Side-chain swaps in a minibinder against a Vulcanisaeta ASCH domain-containing protein

The target was an ASCH domain-containing protein from Vulcanisaeta.

Target sequence: MSLKPQFADEVLTGQKKCEVKIFMGTISKGSIVLVYYSSPVRLVRGYFIAGDSIIVRPSELMSILSDRCRDMPRNNMNYVITKYLRSKKRILILDITNPTILPKAITITITQLN

Starting binder sequence: MSKEEMVVVSEKELEKAKKKIKEFKKISENTYEYITYSGYLIEIEAESEEFALLAFVLALNEIKNQ

In silico complex, binder last:
């Protein structure tokens, strides 16, 4: 299955209501989450406000996505489940609220001064 | 090329990032310039200083991951 580069667009247009990631730390409800394209582009197109989140084991993922994220497109759900099927790490499931496209993208230029 | 990433900016991460700013300058209406104690110049185009500071956190993470 090929990855589609429009996943950020699904977040920012409101098509994606849940985000699923390897758990690397808690995210407070109300936090600003930037949707960022890394180097060399270094571009922020938009952001969303973190909703409620939960931390689950991969074995719980199918039932939790079916309940909590039932508006998630089927292809995204299948991709997420397959991606984390054999993970030994816990999974963060985060509700997406107030997705906002910036009228002008934020750009970042980094120069080492030496 | 580019990868989509989500970066959370907590109050704790923001305060840590502020401590790394040696110099700050608003160059123009939408252009902000940061010089870090570690010797980096970070130039950000953003609609406000608030968003520029959030983007500064992203820049520090980018440098750290080099």
């Amino acid at each position: 299955m090929s990855l589609k580069p429009q996943f950020a667009d699904e977040v920012l247009t409101g098509q994606k209501k849940c985000e699923v990631k390897i758990f690397m730390g808690t995210i407070s409800k109300g936090s600003i989450v930037l949707v960022y394209y890394s180097s060399p582009v270094r571009l922020v197109r938009g952001y969303f406000i973190a909703g409620d989140s939960i931390i689950v084991r991969p074995s719980e993922l199918m039932s939790i996505l079916s309940d909590r994220c039932r508006d998630m497109p089927r292809n995204n759900m299948n991709y997420v489940i397959t991606k984390y099927l054999r993970s030994k790490k816990r999974i963060l499931i985060l509700d997406i609220t107030n997705p906002t496209i910036l009228p002008k993208a934020i750009t970042i230029t980094i120069t080492q001064l030496n | 090329m580019s990868k989509e990433e989500m970066v959370v900016v907590s109050e704790k991460e923001l305060e840590k990032a502020k401590k790394k700013i040696k110099e700050f300058k608003k160059i123009s209406e939408n252009t902000y310039e940061y010089i870090t104690y570690s010797g980096y110049l970070i130039e950000i185009e953003a609609e406000s200083e608030e968003f520029a500071l959030l983007a500064f956190v992203l820049a520090l993470n980018e440098i750290k991951n080099q």

All structures were computed, and every effect on binding is a judgement from the modelled interface, not a measurement.

In the first trial, Glu43Ile ranked about level with the starting binder, which remained the parent sequence. Position 43 lay in the binder's fourth strand and hydrogen-bonded to target Thr109, backbone to backbone. Isoleucine kept that bond and added nothing, suggesting that the main chain mattered more here than the charge.

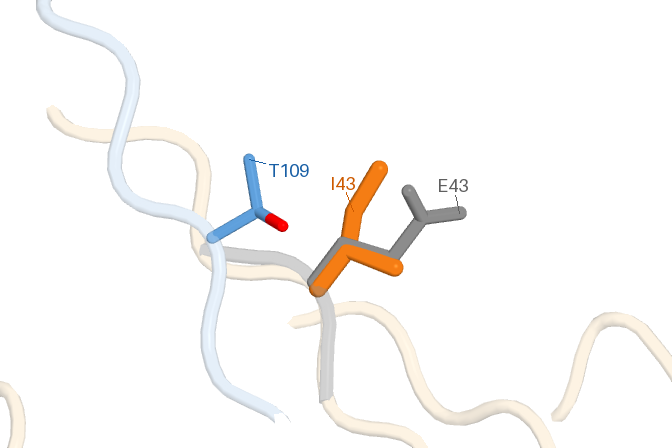
Glu43Ile beside target Thr109, with the old side chain in gray, the new one in orange and target residues in blue. Dashes in these pictures mark polar contacts in a single prediction; the description keeps to bonds found in a majority of the models.

Glu45Arg also left the ranking essentially unchanged and was not kept. Further along the same strand, both residues made a backbone hydrogen bond with target Thr107, an interaction that needs no particular charge. Elsewhere, binder Glu4 lost contact with target Phe7, at no evident cost.

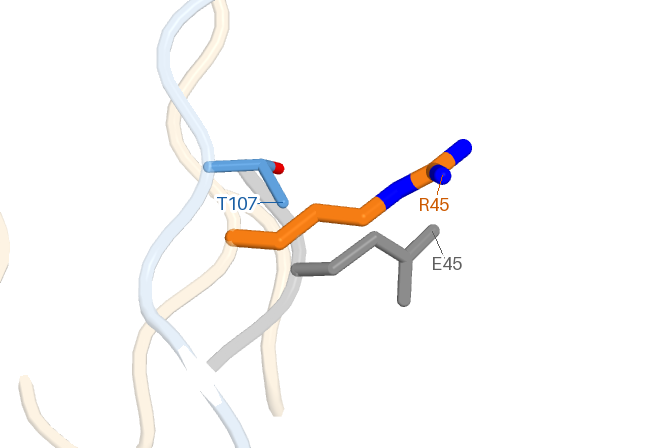
Glu45Arg beside target Thr107.

Glu62Asp ranked higher and became the parent sequence. In the binder's second helix, glutamate had hydrogen-bonded to the backbone of target Ser39. Aspartate, one methylene shorter, instead lay against target Tyr36, hydrogen-bonded to it and formed a salt bridge with target Arg42. The shorter reach probably placed the carboxylate better among these polar groups. Other contacts shifted too: binder Met6 and Ile42 met target Leu3 and Ile110, respectively, while binder Leu58 left target Ile108.

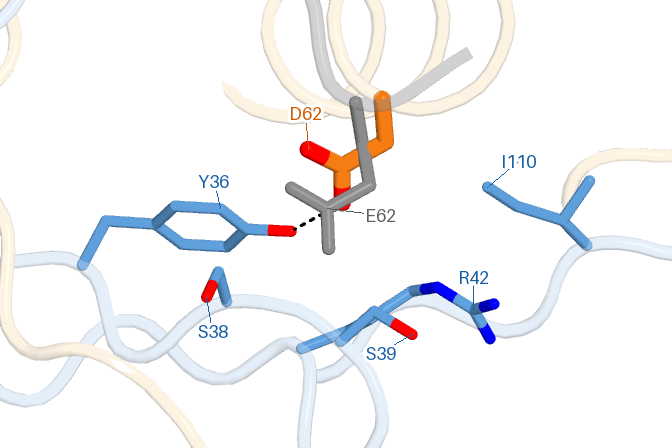
Glu62Asp with target Tyr36, Ser38, Ser39, Arg42 and Ile110.

Tyr40His was neither a better nor a poorer predicted binder, and the tyrosine stayed. This residue of the fourth strand rested against target Ile110 and Gln112. Histidine touched the same pair, so a smaller, more polar ring appeared to cover this surface adequately.

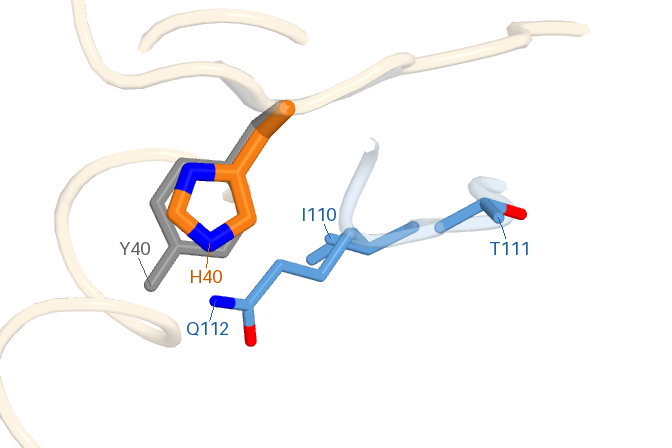
Tyr40His with target Ile110, Thr111 and Gln112.

Leu58Ala gave a better predicted binder and was carried forward. From the second helix, leucine had contacted target Leu34 and Tyr36, whereas alanine reached only Tyr36. However, binder Val9 gained a backbone hydrogen bond with target Ile32 and a contact with Leu34, and binder Leu54 met target Ile32, although binder Ile42 lost target Ile110. Removing bulk may have let the neighbouring residues settle more closely onto the target strand.

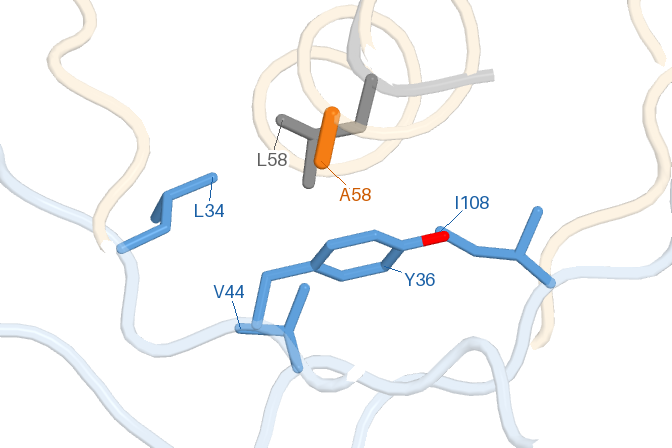
Leu58Ala with target Leu34, Tyr36, Val44 and Ile108.

Ala58Trp, at the same site, ranked lower than the parent sequence and was discarded. The indole kept the contact with target Tyr36 and extended to Ile108, but the binder's N-terminus lost its hold: Ser2 no longer touched target Val41, and Lys3 lost its hydrogen bonds to target Ser38. Since alanine outranked both leucine and tryptophan, the site seemed to have little room for a large side chain.

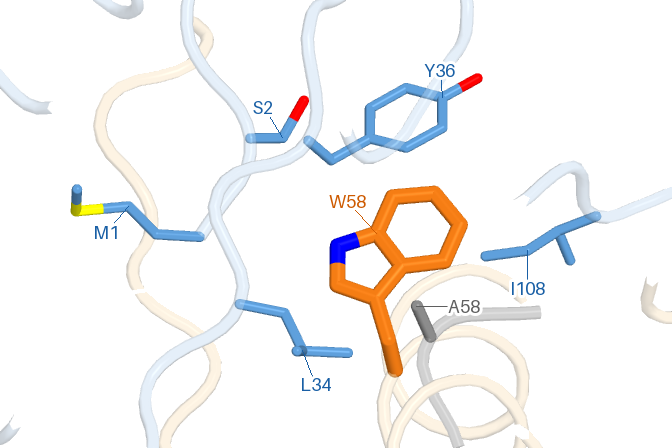
Ala58Trp with target Met1, Ser2, Leu34, Tyr36 and Ile108.

Glu47Gln produced a poorer predicted binder and was dropped. Glutamate, in a binder loop, had only grazed target Lys104, while glutamine hydrogen-bonded to that residue's backbone. At a distance, binder Ser2 lost target Val41. Removing a negative charge near a lysine may have been unfavorable, but the contacts did not clearly explain the result.

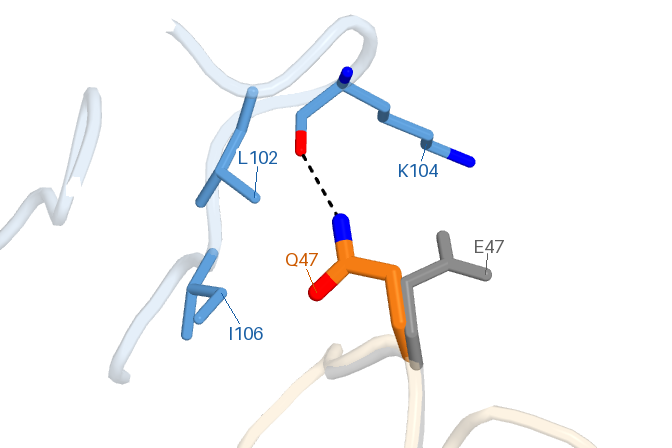
Glu47Gln with target Leu102, Lys104 and Ile106, the old binder laid onto the new pose.

With Glu43Arg, the ranking hardly moved and the parent sequence stood. Arginine made the same backbone hydrogen bond with target Thr109 as glutamate had. Even the opposite charge thus found no new partner from this strand position.

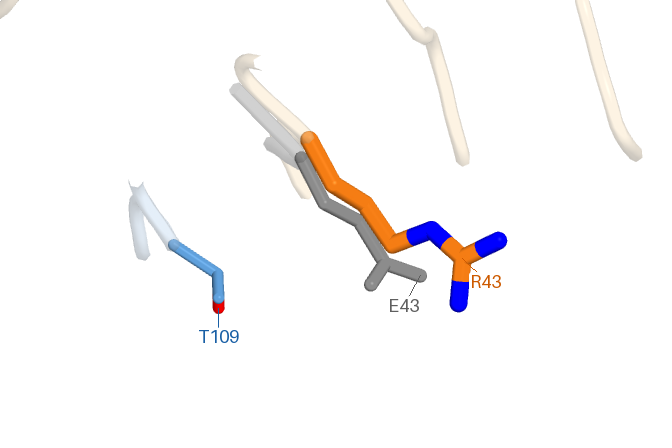
Glu43Arg beside target Thr109.

Glu43Leu likewise ranked alongside the parent sequence and was set aside. Again the only contact, before and after, was the backbone bond to target Thr109. Acidic, basic and aliphatic residues had now fared alike, as expected if the side chain contributed little to the interface.

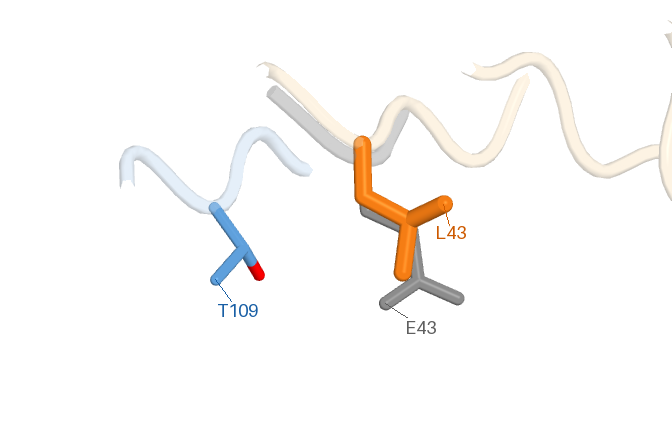
Glu43Leu beside target Thr109.

Gly39Tyr made no appreciable difference to predicted binding and was not adopted. Glycine, in the fourth strand, paired through its backbone with target Leu113. Tyrosine preserved the pairing without gaining a contact for its ring, so the position apparently required neither glycine's flexibility nor its small size.

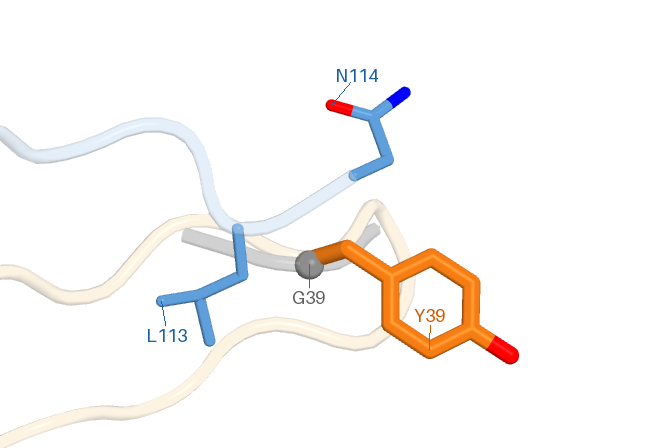
Gly39Tyr with target Leu113 and Asn114.

Asp62Gly ranked lower, and aspartate was retained. In the current parent sequence, aspartate hydrogen-bonded to target Tyr36 and Ser39 and lay against Tyr36 and Ser38. Glycine made no lasting contact with the target. Binder Ser2 and Ala59 also lost target Val41 and Ile108, respectively, while binder Ile42 regained target Ile110. Loss of the polar anchor was the likeliest cause, perhaps compounded by glycine's tendency to destabilize helices.

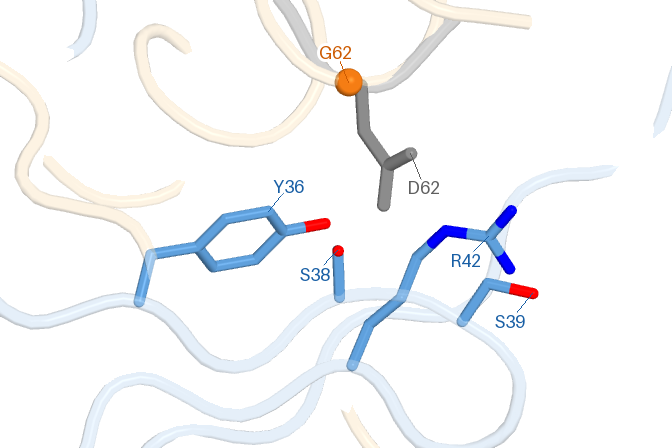
Asp62Gly with target Tyr36, Ser38, Ser39 and Arg42.

Met6Phe was a comparable predicted binder and did not replace the parent sequence. In the binder's first strand, methionine touched target Glu19, Val33 and Phe48. Phenylalanine kept these, reached Leu3, Pro5, Val11 and Val35, and formed a backbone hydrogen bond with Leu3. Binder Val8 and Asn61 gained hydrogen bonds to target Met1 and Ser2, respectively, but binder Lys3 came close to target Lys4. Repulsion between the lysines may have offset the gains, although the contacts alone could not settle this.

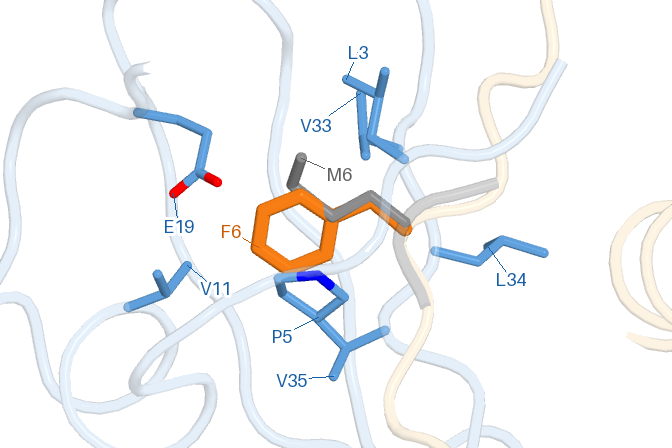
Met6Phe with target Leu3, Pro5, Val11, Glu19, Val33, Leu34 and Val35.

For Glu45Gln, the ranking was about the same, so glutamate remained. The amide, like the acid, left the strand's backbone hydrogen bond with target Thr107 intact. Together with the arginine trial, this suggested that charge mattered little at position 45.

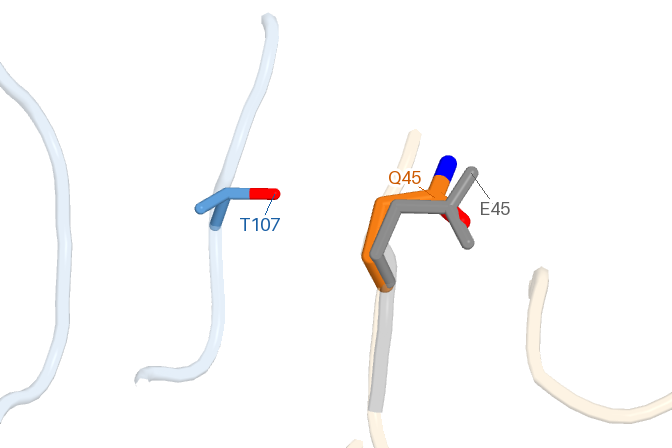
Glu45Gln beside target Thr107.

Glu4Val ranked higher and was taken as the new parent sequence. At the start of the first strand, glutamate had contacted only target Tyr37. Valine kept that contact, nestled against target Leu3 and Pro5, and made a backbone hydrogen bond with Leu3. A β-branched, nonpolar residue favors strand geometry and probably suited this hydrophobic patch better than a carboxylate, which is costly to bury.

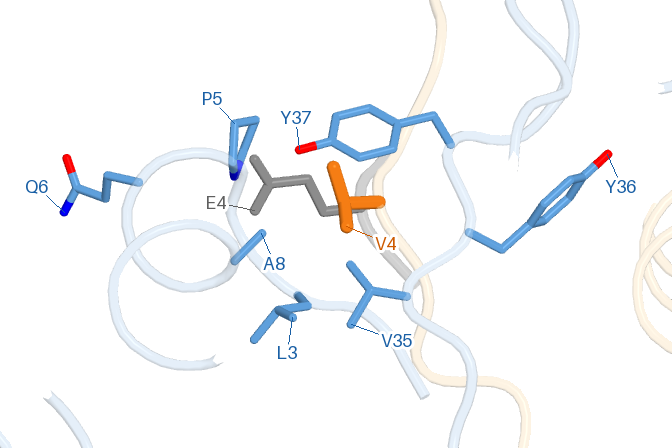
Glu4Val with target Leu3, Pro5, Gln6, Ala8, Val35, Tyr36 and Tyr37.

Gly39Met ranked on a par with the new parent sequence and was not kept. Methionine retained glycine's backbone bond to target Leu113 and added side-chain contact with it, while binder Glu5 gained a hydrogen bond to the backbone of target Ser2. As with tyrosine, a larger residue was accommodated without evident benefit.

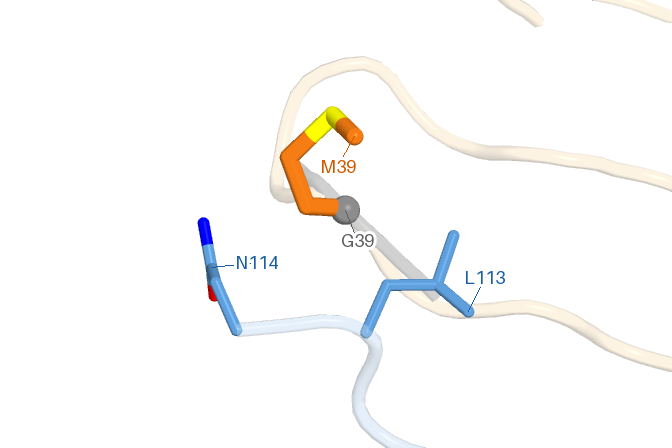
Gly39Met with target Leu113 and Asn114.

Ala55Ser left predicted binding much as it was, and alanine stayed. From the second helix, alanine sat against target Ile106 and Ile108. Serine only brushed these and target Leu34 and Val44, and binder Glu5 again bonded to the backbone of target Ser2. A small hydroxyl group seemed tolerable despite the nonpolar surroundings.

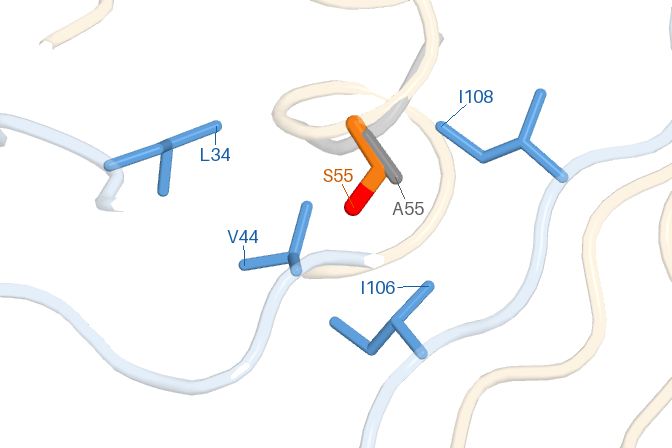
Ala55Ser with target Leu34, Val44, Ile106 and Ile108.

Ala55Val, too, ranked about equally and was passed over. Valine kept alanine's contacts with target Ile106 and Ile108 and reached Val44. Binder Ile44 gained target Ile108, but binder Leu54 lost target Leu34. The extra methyl groups may have redistributed the packing more than they improved it.

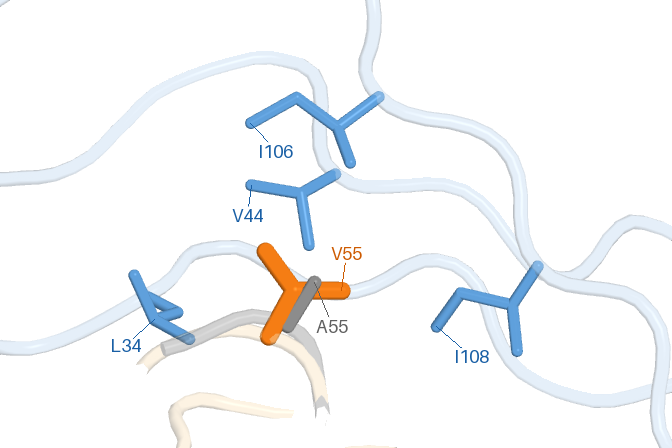
Ala55Val with target Leu34, Val44, Ile106 and Ile108.

Glu5Ser brought no clear change in rank and was not carried forward. Both residues joined the first strand to target Tyr36 through a backbone hydrogen bond. Binder Asp62 exchanged its contact with target Ser38 and a hydrogen bond to Ser39 for a salt bridge with Arg42, suggesting that it had alternative partners of similar value.

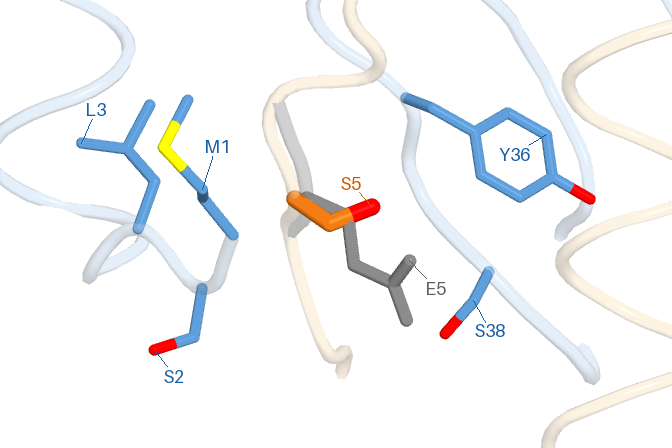
Glu5Ser with target Met1, Ser2, Leu3, Tyr36 and Ser38.

The best design overall carried Glu4Val + Leu58Ala + Glu62Asp. It was a far better predicted binder than the starting sequence, and its interface was modelled with confidence.

Final binder sequence: MSKVEMVVVSEKELEKAKKKIKEFKKISENTYEYITYSGYLIEIEAESEEFALLAFVAALNDIKNQ

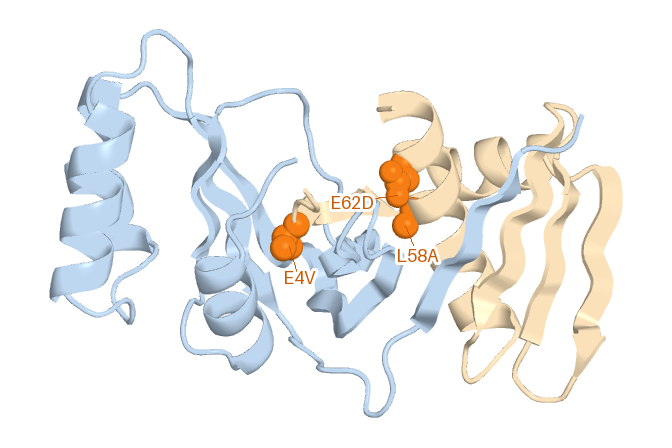
The final complex, with the target in pale blue, the binder in pale orange and the side chains that differ from the start as orange spheres.

The predictions favor a binder that pairs with two stretches of target backbone. Binder positions 3, 5, 7 and 9 bonded to target Ser38, Tyr36, Leu34 and Ile32, and positions 39, 41, 43 and 45 to target Leu113, Thr111, Thr109 and Thr107. Side-chain identity mattered little for the swaps tried at 5, 39, 43 and 45. Binder Phe51, Leu54, Ala59 and Ile63 supplied nonpolar contacts from the helix, though they were never varied.

The clearest predicted preferences are for a compact hydrophobic residue at binder position 4, against target Leu3, Pro5 and Tyr37; a small one at 58, beside target Tyr36; and a short acidic one at 62, among target Tyr36, Ser39 and Arg42. Position 6 accepted methionine or phenylalanine, 40 either ring tried, and 55 alanine, serine or valine. The predictions argue against bulk at 58, lengthening or removing the side chain at 62, and replacing Glu47 with its amide. Extra contacts at a swapped residue did not by themselves make a better predicted binder.